The target was bacterial Mini-ribonuclease 3.

Target sequence: MQTLTEKQVNAYSPLALAFLGDSVYECMMRSRILGSANMPNAKLHNLTIRRVCAEYQSAAVDVILPMLTEQEQTVLRRGRNATGNTVPKHADVQTYRRATALECLFGYLHLLGRQDRLEELFAPIWNMELPTEE

Starting nanobody (VHH), numbered sequentially along the chain: EVQLVESGGGLVQPGGSLTLSCAASGFTFSDYAMAWYRQAPGKKRELVAGISSLGYKYYMDSVKGRFTISRDNAKNSVYLQMNSLRAEDTAVYYCAAFDDDSDEFDYWGQGTLVTVSS

Folding the sequences together gives this model.
């Protein structure tokens, strides 16, 4: 069973969706990295780490947010809120919550079979420029 | 109250340069992603360039290599350096701020007009 209905997908907890979405996102990222260059495994790993870290995923939320439908925004907020309560706003805590939100959305879209939508959202994420000094 | 105030627009010849500035107040600037959008008459508003709170930058394809976005968190300001301007760049340019953690999803400035004409 590769594709679920909206009702079935929404029955999963946001953290369960993020659990799956972590792998979906990393697979898409590793596929892009491998497709751009054939290089030693250690270098592939280093390039992957820089683009799958929580900071990169947090920035990716900013990029895709204007593209999302209302339902997709709802899913993103569910993922963000699944780990947060009254925790004070700090860069590291909010970075983790935003990364989890992205993974939740990716898991959601994956279970719906929306690979076309995943690729549409992933393209601008792939095209982000890393900060200077890194 | 949140305010985003754009400046630096004007009339410039093709091939010329302009620097747009956006001064922000009323929120914790360093927590927000900032972006420049533009809207030409009769067209939809489109994303030109953006910069995340962590300094990640993104550009629309037609401006990549010609435009540079930057931010100065000490001055609560975001900038758009526009080089090699073309007639197609003529539009009203809007500064925007985004934070998905707040109750308010995004904030917009009033816009500044850029006209590229010989």
């Amino acid at each position: 069973m590769q594709t679920l209905t909206e009702k079935q997908v929404n029955a999963y907890s946001p953290l369960a969706l993020a659990f799956l979405g972590d792998s979906v996102y990393e697979c898409m990222m590793r596929s892009r990295i491998l497709g751009s260059a054939n290089m030693p495994n250690a270098k592939l790993h280093n390039l992957t780490i820089r683009r799958v870290c929580a900071e990169y995923q947090s920035a990716a939320v900013d990029v895709i947010l204007p593209m999302l439908t209302e339902q997709e925004q709802t899913v993103l907020r569910r993922g963000r809120n699944a780990t947060g309560n009254t925790v004070p706003k700090h860069a590291d805590v909010q970075t983790y919550r935003r990364a989890t939100a992205l993974e939740c959305l990716f898991g959601y879209l994956h279970l719906l079979g929306r690979q076309d939508r995943l690729e549409e959202l992933f393209a601008p994420i792939w095209n982000m420029e890393l900060p200077t000094e890194e | 109250e949140v305010q985003l105030v754009e400046s630096g627009g004007g009339l410039v010849q093709p091939g010329g340069s302009l620097t747009l500035s956006c001064a922000a107040s009323g929120f914790t600037f360093s927590d927000y992603a900032m972006a420049w959008y533009r809207q030409a008459p009769g067209k939809k508003r489109e994303l030109v360039a953006g910069i995340s709170s962590l300094g990640y930058k993104y550009y629309m394809d037609s401006v990549k290599g010609r435009f540079t976005i930057s931010r100065d968190n000490a001055k609560n300001s975001v900038y758009l350096q526009m080089n090699s301007l073309r007639a197609e760049d003529t539009a009203v340019y809007y500064c925007a701020a985004f934070d998905d953690d707040s109750d308010e999803f995004d904030y917009w400035g009033q816009g500044t007009l850029v006209t590229v004409s010989s």

All structures and effects on binding described here came from computational prediction, not from laboratory measurement.

In the first step, the L54Y variant was predicted to interact more weakly than the starting design. Leu54, in the binder's CDR2, had rested against target Glu55, whereas the tyrosine variant could not be placed reliably on the target. The longer aromatic side chain may have been hard to accommodate there. The starting design remained the current lead.

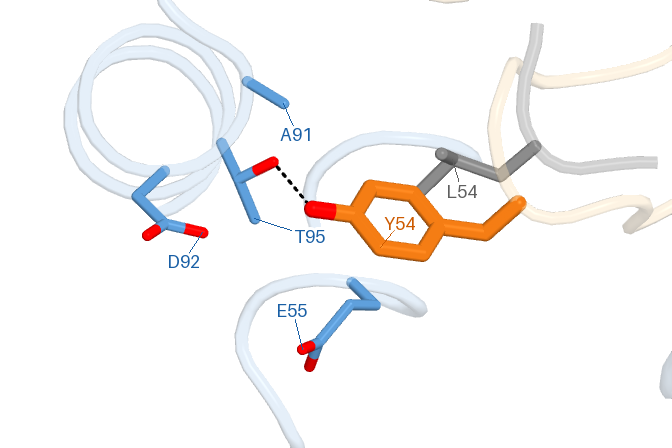
Mutation L54Y with target Glu55, Ala91, Asp92 and Thr95, showing the old side chain in gray, the new one in orange and target residues in blue. Dashes in these pictures mark polar contacts in a single prediction; the text counts only contacts that most of the models share.

Introduced into the current lead, F98L tightened predicted binding. Phe98 in CDR3 had made no consistent contact, but leucine settled against target Asp62 and Leu65. The binder also shifted, and its Asp103 gained salt bridges with target Arg80 and Arg98. A smaller side chain that was still hydrophobic probably let the loop seat more closely. The mutation was carried forward.

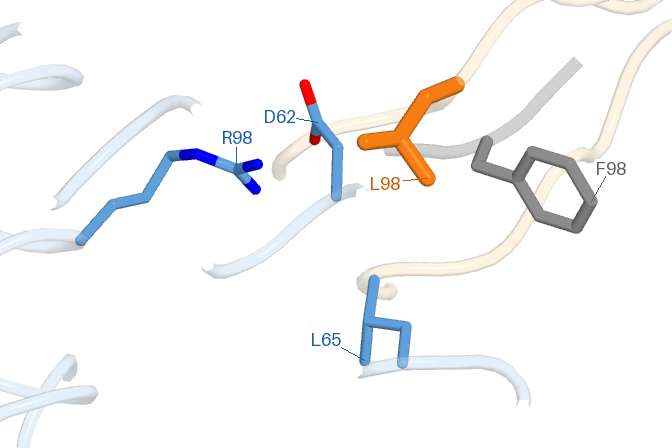
Mutation F98L with target Asp62, Leu65 and Arg98.

For the D101Y variant, the computed verdict was an impaired binder. Like the aspartate, CDR3 Tyr101 made a backbone hydrogen bond to target Arg80. It also hydrogen-bonded to the backbone of target Val87, Pro88 and Lys89 and lay against those residues and Gln94, while binder Leu98 lost contact with target Leu65. These changes did not clearly explain the decline, but showed that added contacts need not improve a design. Asp101 was retained.

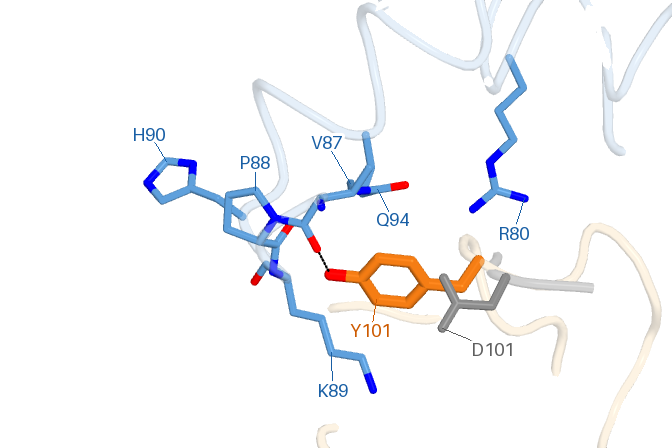
Mutation D101Y with target Arg80, Val87, Pro88, Lys89, His90 and Gln94.

Given L98G, the model expected greatly diminished binding. Glycine removed the CDR3 side chain that had met target Asp62 and Leu65, and no dependable binding mode emerged. The earlier gain from leucine was therefore unlikely to reflect loss of bulk alone: the position seemed to need some nonpolar surface, and glycine may also have made the loop too flexible. Leu98 stayed.

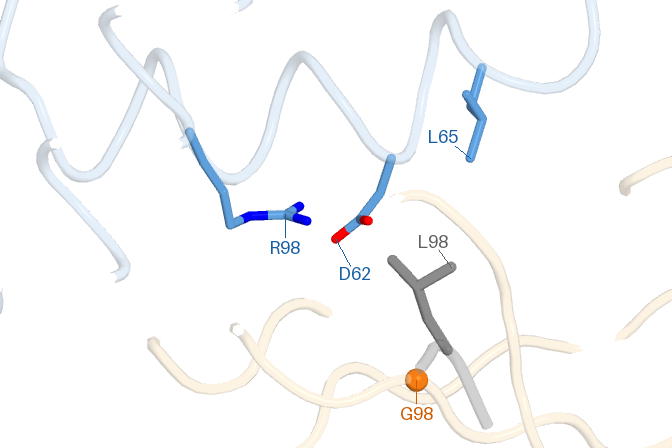
Mutation L98G with target Asp62, Leu65 and Arg98.

Once S102Y was made, the binder was predicted to grip the target more loosely than the current lead did. Ser102 in CDR3 had only grazed target Arg80, and with tyrosine the arrangement of the complex became uncertain. A broad, rigid ring may have fitted poorly beside the target's helices. The mutation was discarded.

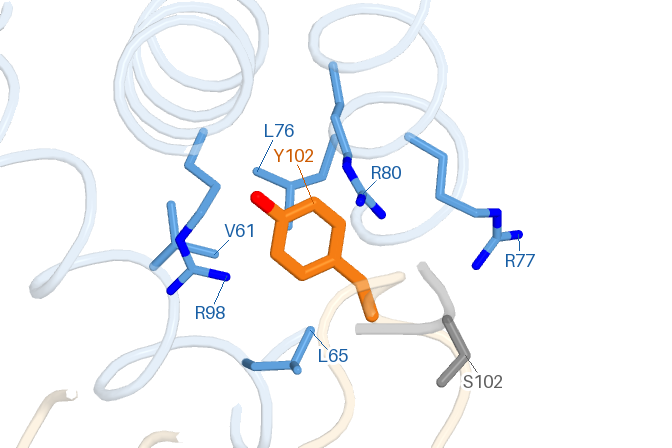
Mutation S102Y with target Val61, Leu65, Leu76, Arg77, Arg80 and Arg98.

With K57N, predicted recognition of the target deteriorated sharply. Lys57 in CDR2 had been joined to target Glu129 by a hydrogen bond between their backbones, and the variant had no well-defined position on the target. Asparagine can make the same bond, so that contact alone did not explain the loss. Lysine's positive charge may have suited the nearby glutamate, or asparagine may have favored another backbone shape. Lys57 was kept.

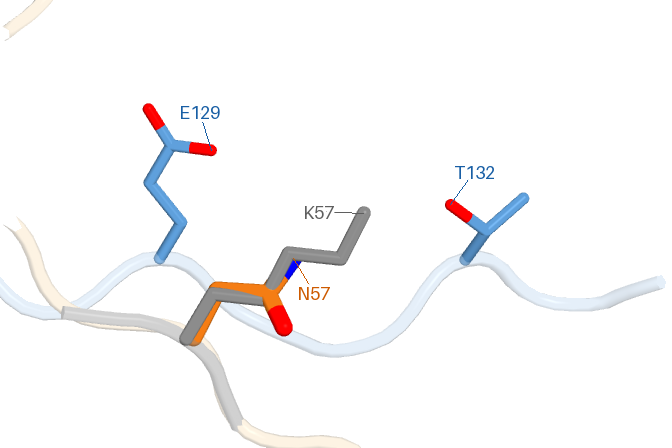
Mutation K57N with target Glu129 and Thr132.

The modelled interaction of the D100Q variant gained strength over the current lead. Asp100 in CDR3 had formed a salt bridge with target Arg98; glutamine instead lay against that arginine and preserved the backbone hydrogen bond to target Arg80. Binder Leu98 lost its contact with target Leu65. The longer, neutral amide apparently fitted well enough to outweigh the missing charge pair, and this variant became the current lead.

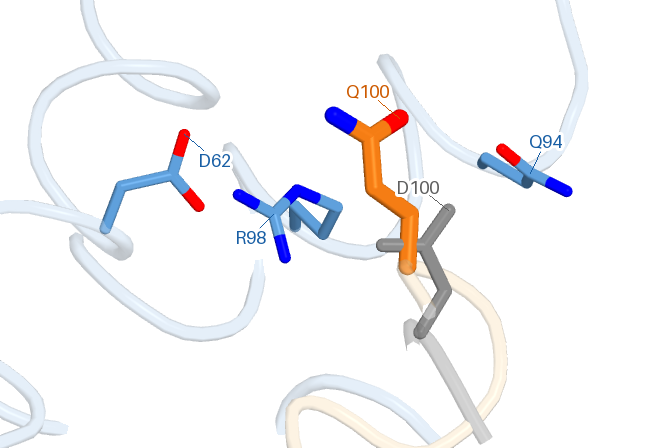
Mutation D100Q with target Asp62, Gln94 and Arg98.

Engineered into the current lead, S52A loosened predicted binding. Both serine and alanine at this CDR2 position touched target Ala59, so the contacts offered no explanation. The serine hydroxyl may have helped to organize the loop itself. Ser52 was retained.

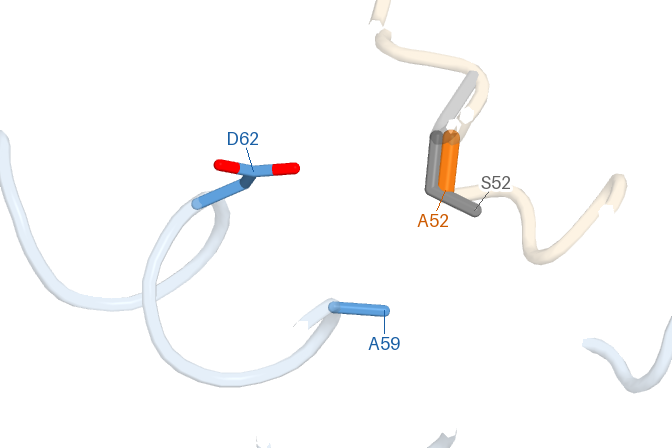
Mutation S52A with target Ala59 and Asp62.

The next step introduced Y58M, and the computed verdict was a severely impaired binder. Tyr58 in CDR2 had spanned target Asp62 and Val63, whereas methionine contacted only Val63. The flat ring probably covered this stretch of helix in a way that a narrow, flexible chain could not. The current lead was unchanged.

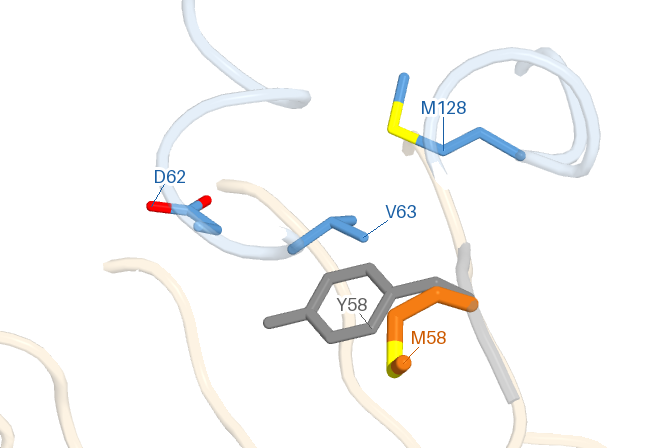
Mutation Y58M with target Asp62, Val63 and Met128.

Given Y58K, binding was expected to be much diminished. The tyrosine's contacts with target Asp62 and Val63 gave way to a complex that could not be modelled reliably. Although lysine could in principle pair with the aspartate, both replacements at this position suggested that the tyrosine ring mattered more than hydrophobicity or complementary charge alone. Tyr58 stayed.

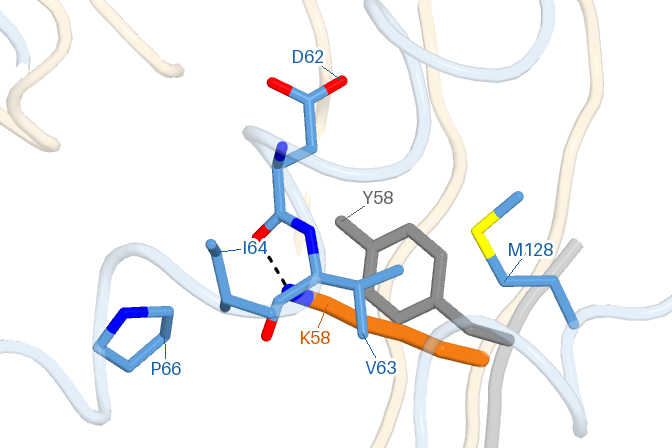
Mutation Y58K with target Asp62, Val63, Ile64, Pro66 and Met128.

Once Y59E was made, the modelled grip on the target was looser than that of the current lead. Tyr59 in CDR2 had leaned on target Glu129, and the mutation put a negative charge close to that same residue. Repulsion between the carboxylates, together with loss of the ring, was the likely cause. The mutation was not kept.

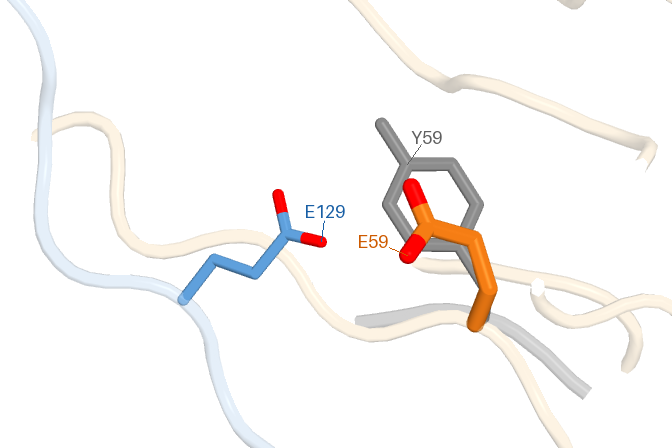
Mutation Y59E with target Glu129.

With S102M, predicted recognition of the target improved. Where serine had only brushed target Arg80, CDR3 Met102 nestled among target Val61, Leu76, Arg80 and Arg98, and binder Gln100 gained a backbone hydrogen bond to target Arg98. Valine, leucine and the aliphatic stems of arginines can line a nonpolar pocket, and flexible methionine presumably adapted to it more readily than tyrosine had in an earlier lead. The mutation was carried forward.

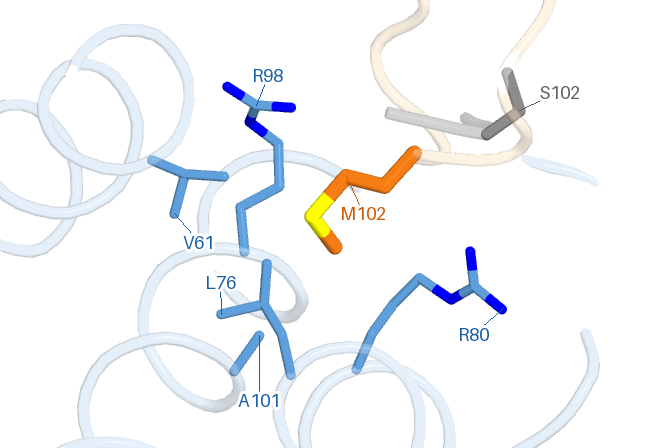
Mutation S102M with target Val61, Leu76, Arg80, Arg98 and Ala101.

The predicted interaction of the Q100D variant, which restored the original CDR3 residue, lost strength against the current lead. Aspartate kept the backbone hydrogen bond to target Arg98 and touched target Gln94, but its earlier salt bridge did not return, and binder Asp101 lost its hydrogen bond to Gln94. A further negative charge in this acidic loop may have disturbed its neighbors. Gln100, favored both with and without Met102, was retained.

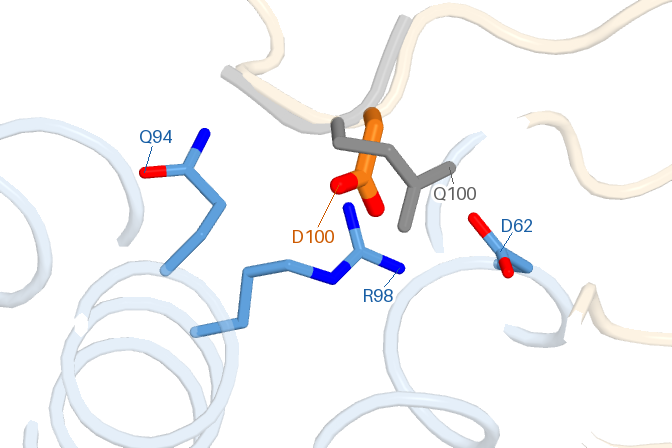
Mutation Q100D with target Asp62, Gln94 and Arg98.

Built into the current lead, E104Q tightened modelled binding. Glu104 in CDR3 had lacked a stable partner, whereas glutamine rested on target Leu65, and binder Met102 additionally reached target Ala101. A neutral amide is less costly to withdraw from water than a carboxylate, which plausibly let the loop approach the leucine. This variant became the current lead.

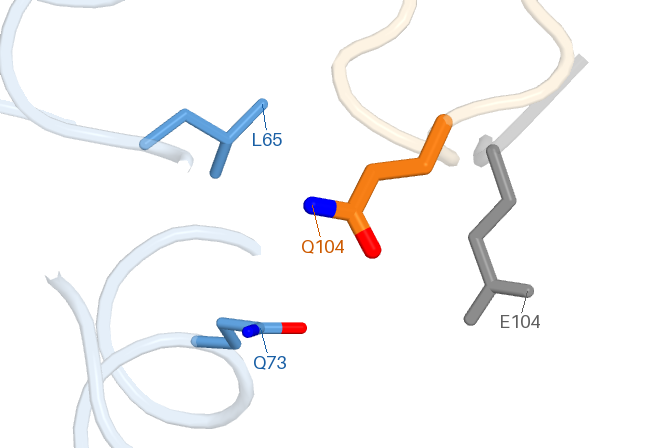
Mutation E104Q with target Leu65 and Gln73.

For the S52M variant, the computed verdict was a greatly impaired binder. Ser52 in CDR2 had made only glancing contact with target Ala59, and with methionine no convincing placement was found. Taken with the alanine result, this suggested a confined site suited to a small polar residue. The mutation was discarded.

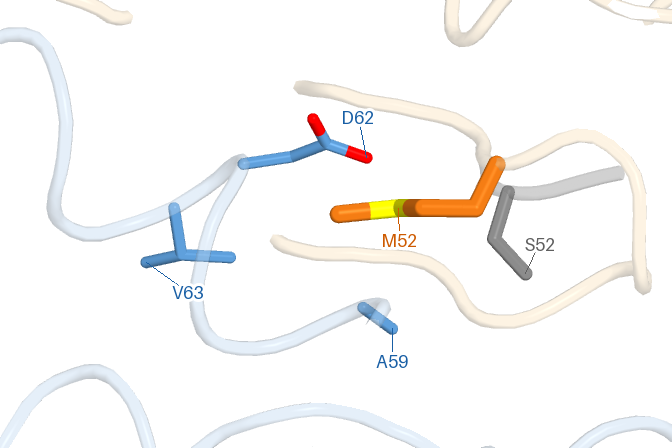
Mutation S52M with target Ala59, Asp62 and Val63.

The best design overall carried F98L/D100Q/S102M/E104Q, all in CDR3. It was predicted to be a far better binder than the starting design, although its interface was modelled with only moderate confidence.

Final sequence: EVQLVESGGGLVQPGGSLTLSCAASGFTFSDYAMAWYRQAPGKKRELVAGISSLGYKYYMDSVKGRFTISRDNAKNSVYLQMNSLRAEDTAVYYCAALDQDMDQFDYWGQGTLVTVSS

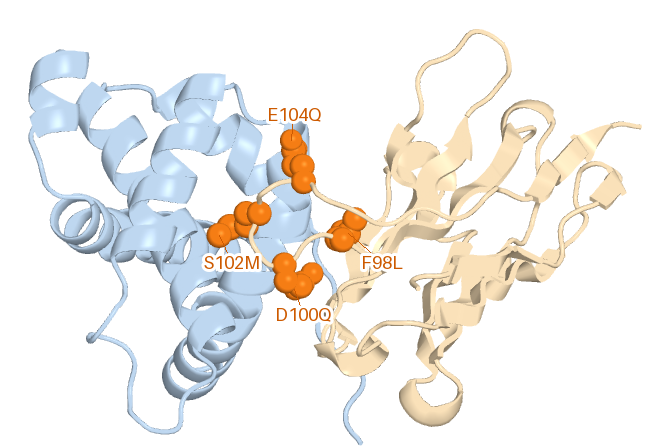
The whole final complex, with the target in pale blue, the binder in pale orange and the side chains of F98L/D100Q/S102M/E104Q as orange spheres.

The predictions favored a binder that left CDR2 intact. There, Leu54 met target Glu55, Tyr58 covered target Asp62 and Val63, and Lys57 and Tyr59 engaged target Glu129 through the backbone and by packing, respectively, while serine was the best residue tried at position 52. Binder Tyr56 lay against target Glu55, Tyr56, Ala59, Met128, Leu130 and Pro131, and framework Lys64 hydrogen-bonded to the backbone of target Asn127, although neither binder residue was varied.

In CDR3, the predictions favored medium-sized nonpolar side chains at positions 98 and 102, with leucine against target Asp62 and methionine among target Val61, Leu76, Arg80, Arg98 and Ala101. Neutral glutamine was preferred to an acidic residue at positions 100 and 104. Other acidic residues remained in contact: binder Asp101 hydrogen-bonded to target Arg80 and Gln94, and binder Asp103 formed a salt bridge with target Arg80. The binder features that the predictions disfavored were aromatic rings at 54, 98, 101 or 102, glycine at 98, alanine or methionine at 52, asparagine at 57, flexible chains in place of the ring at 58, and a negative charge at 59 facing target Glu129.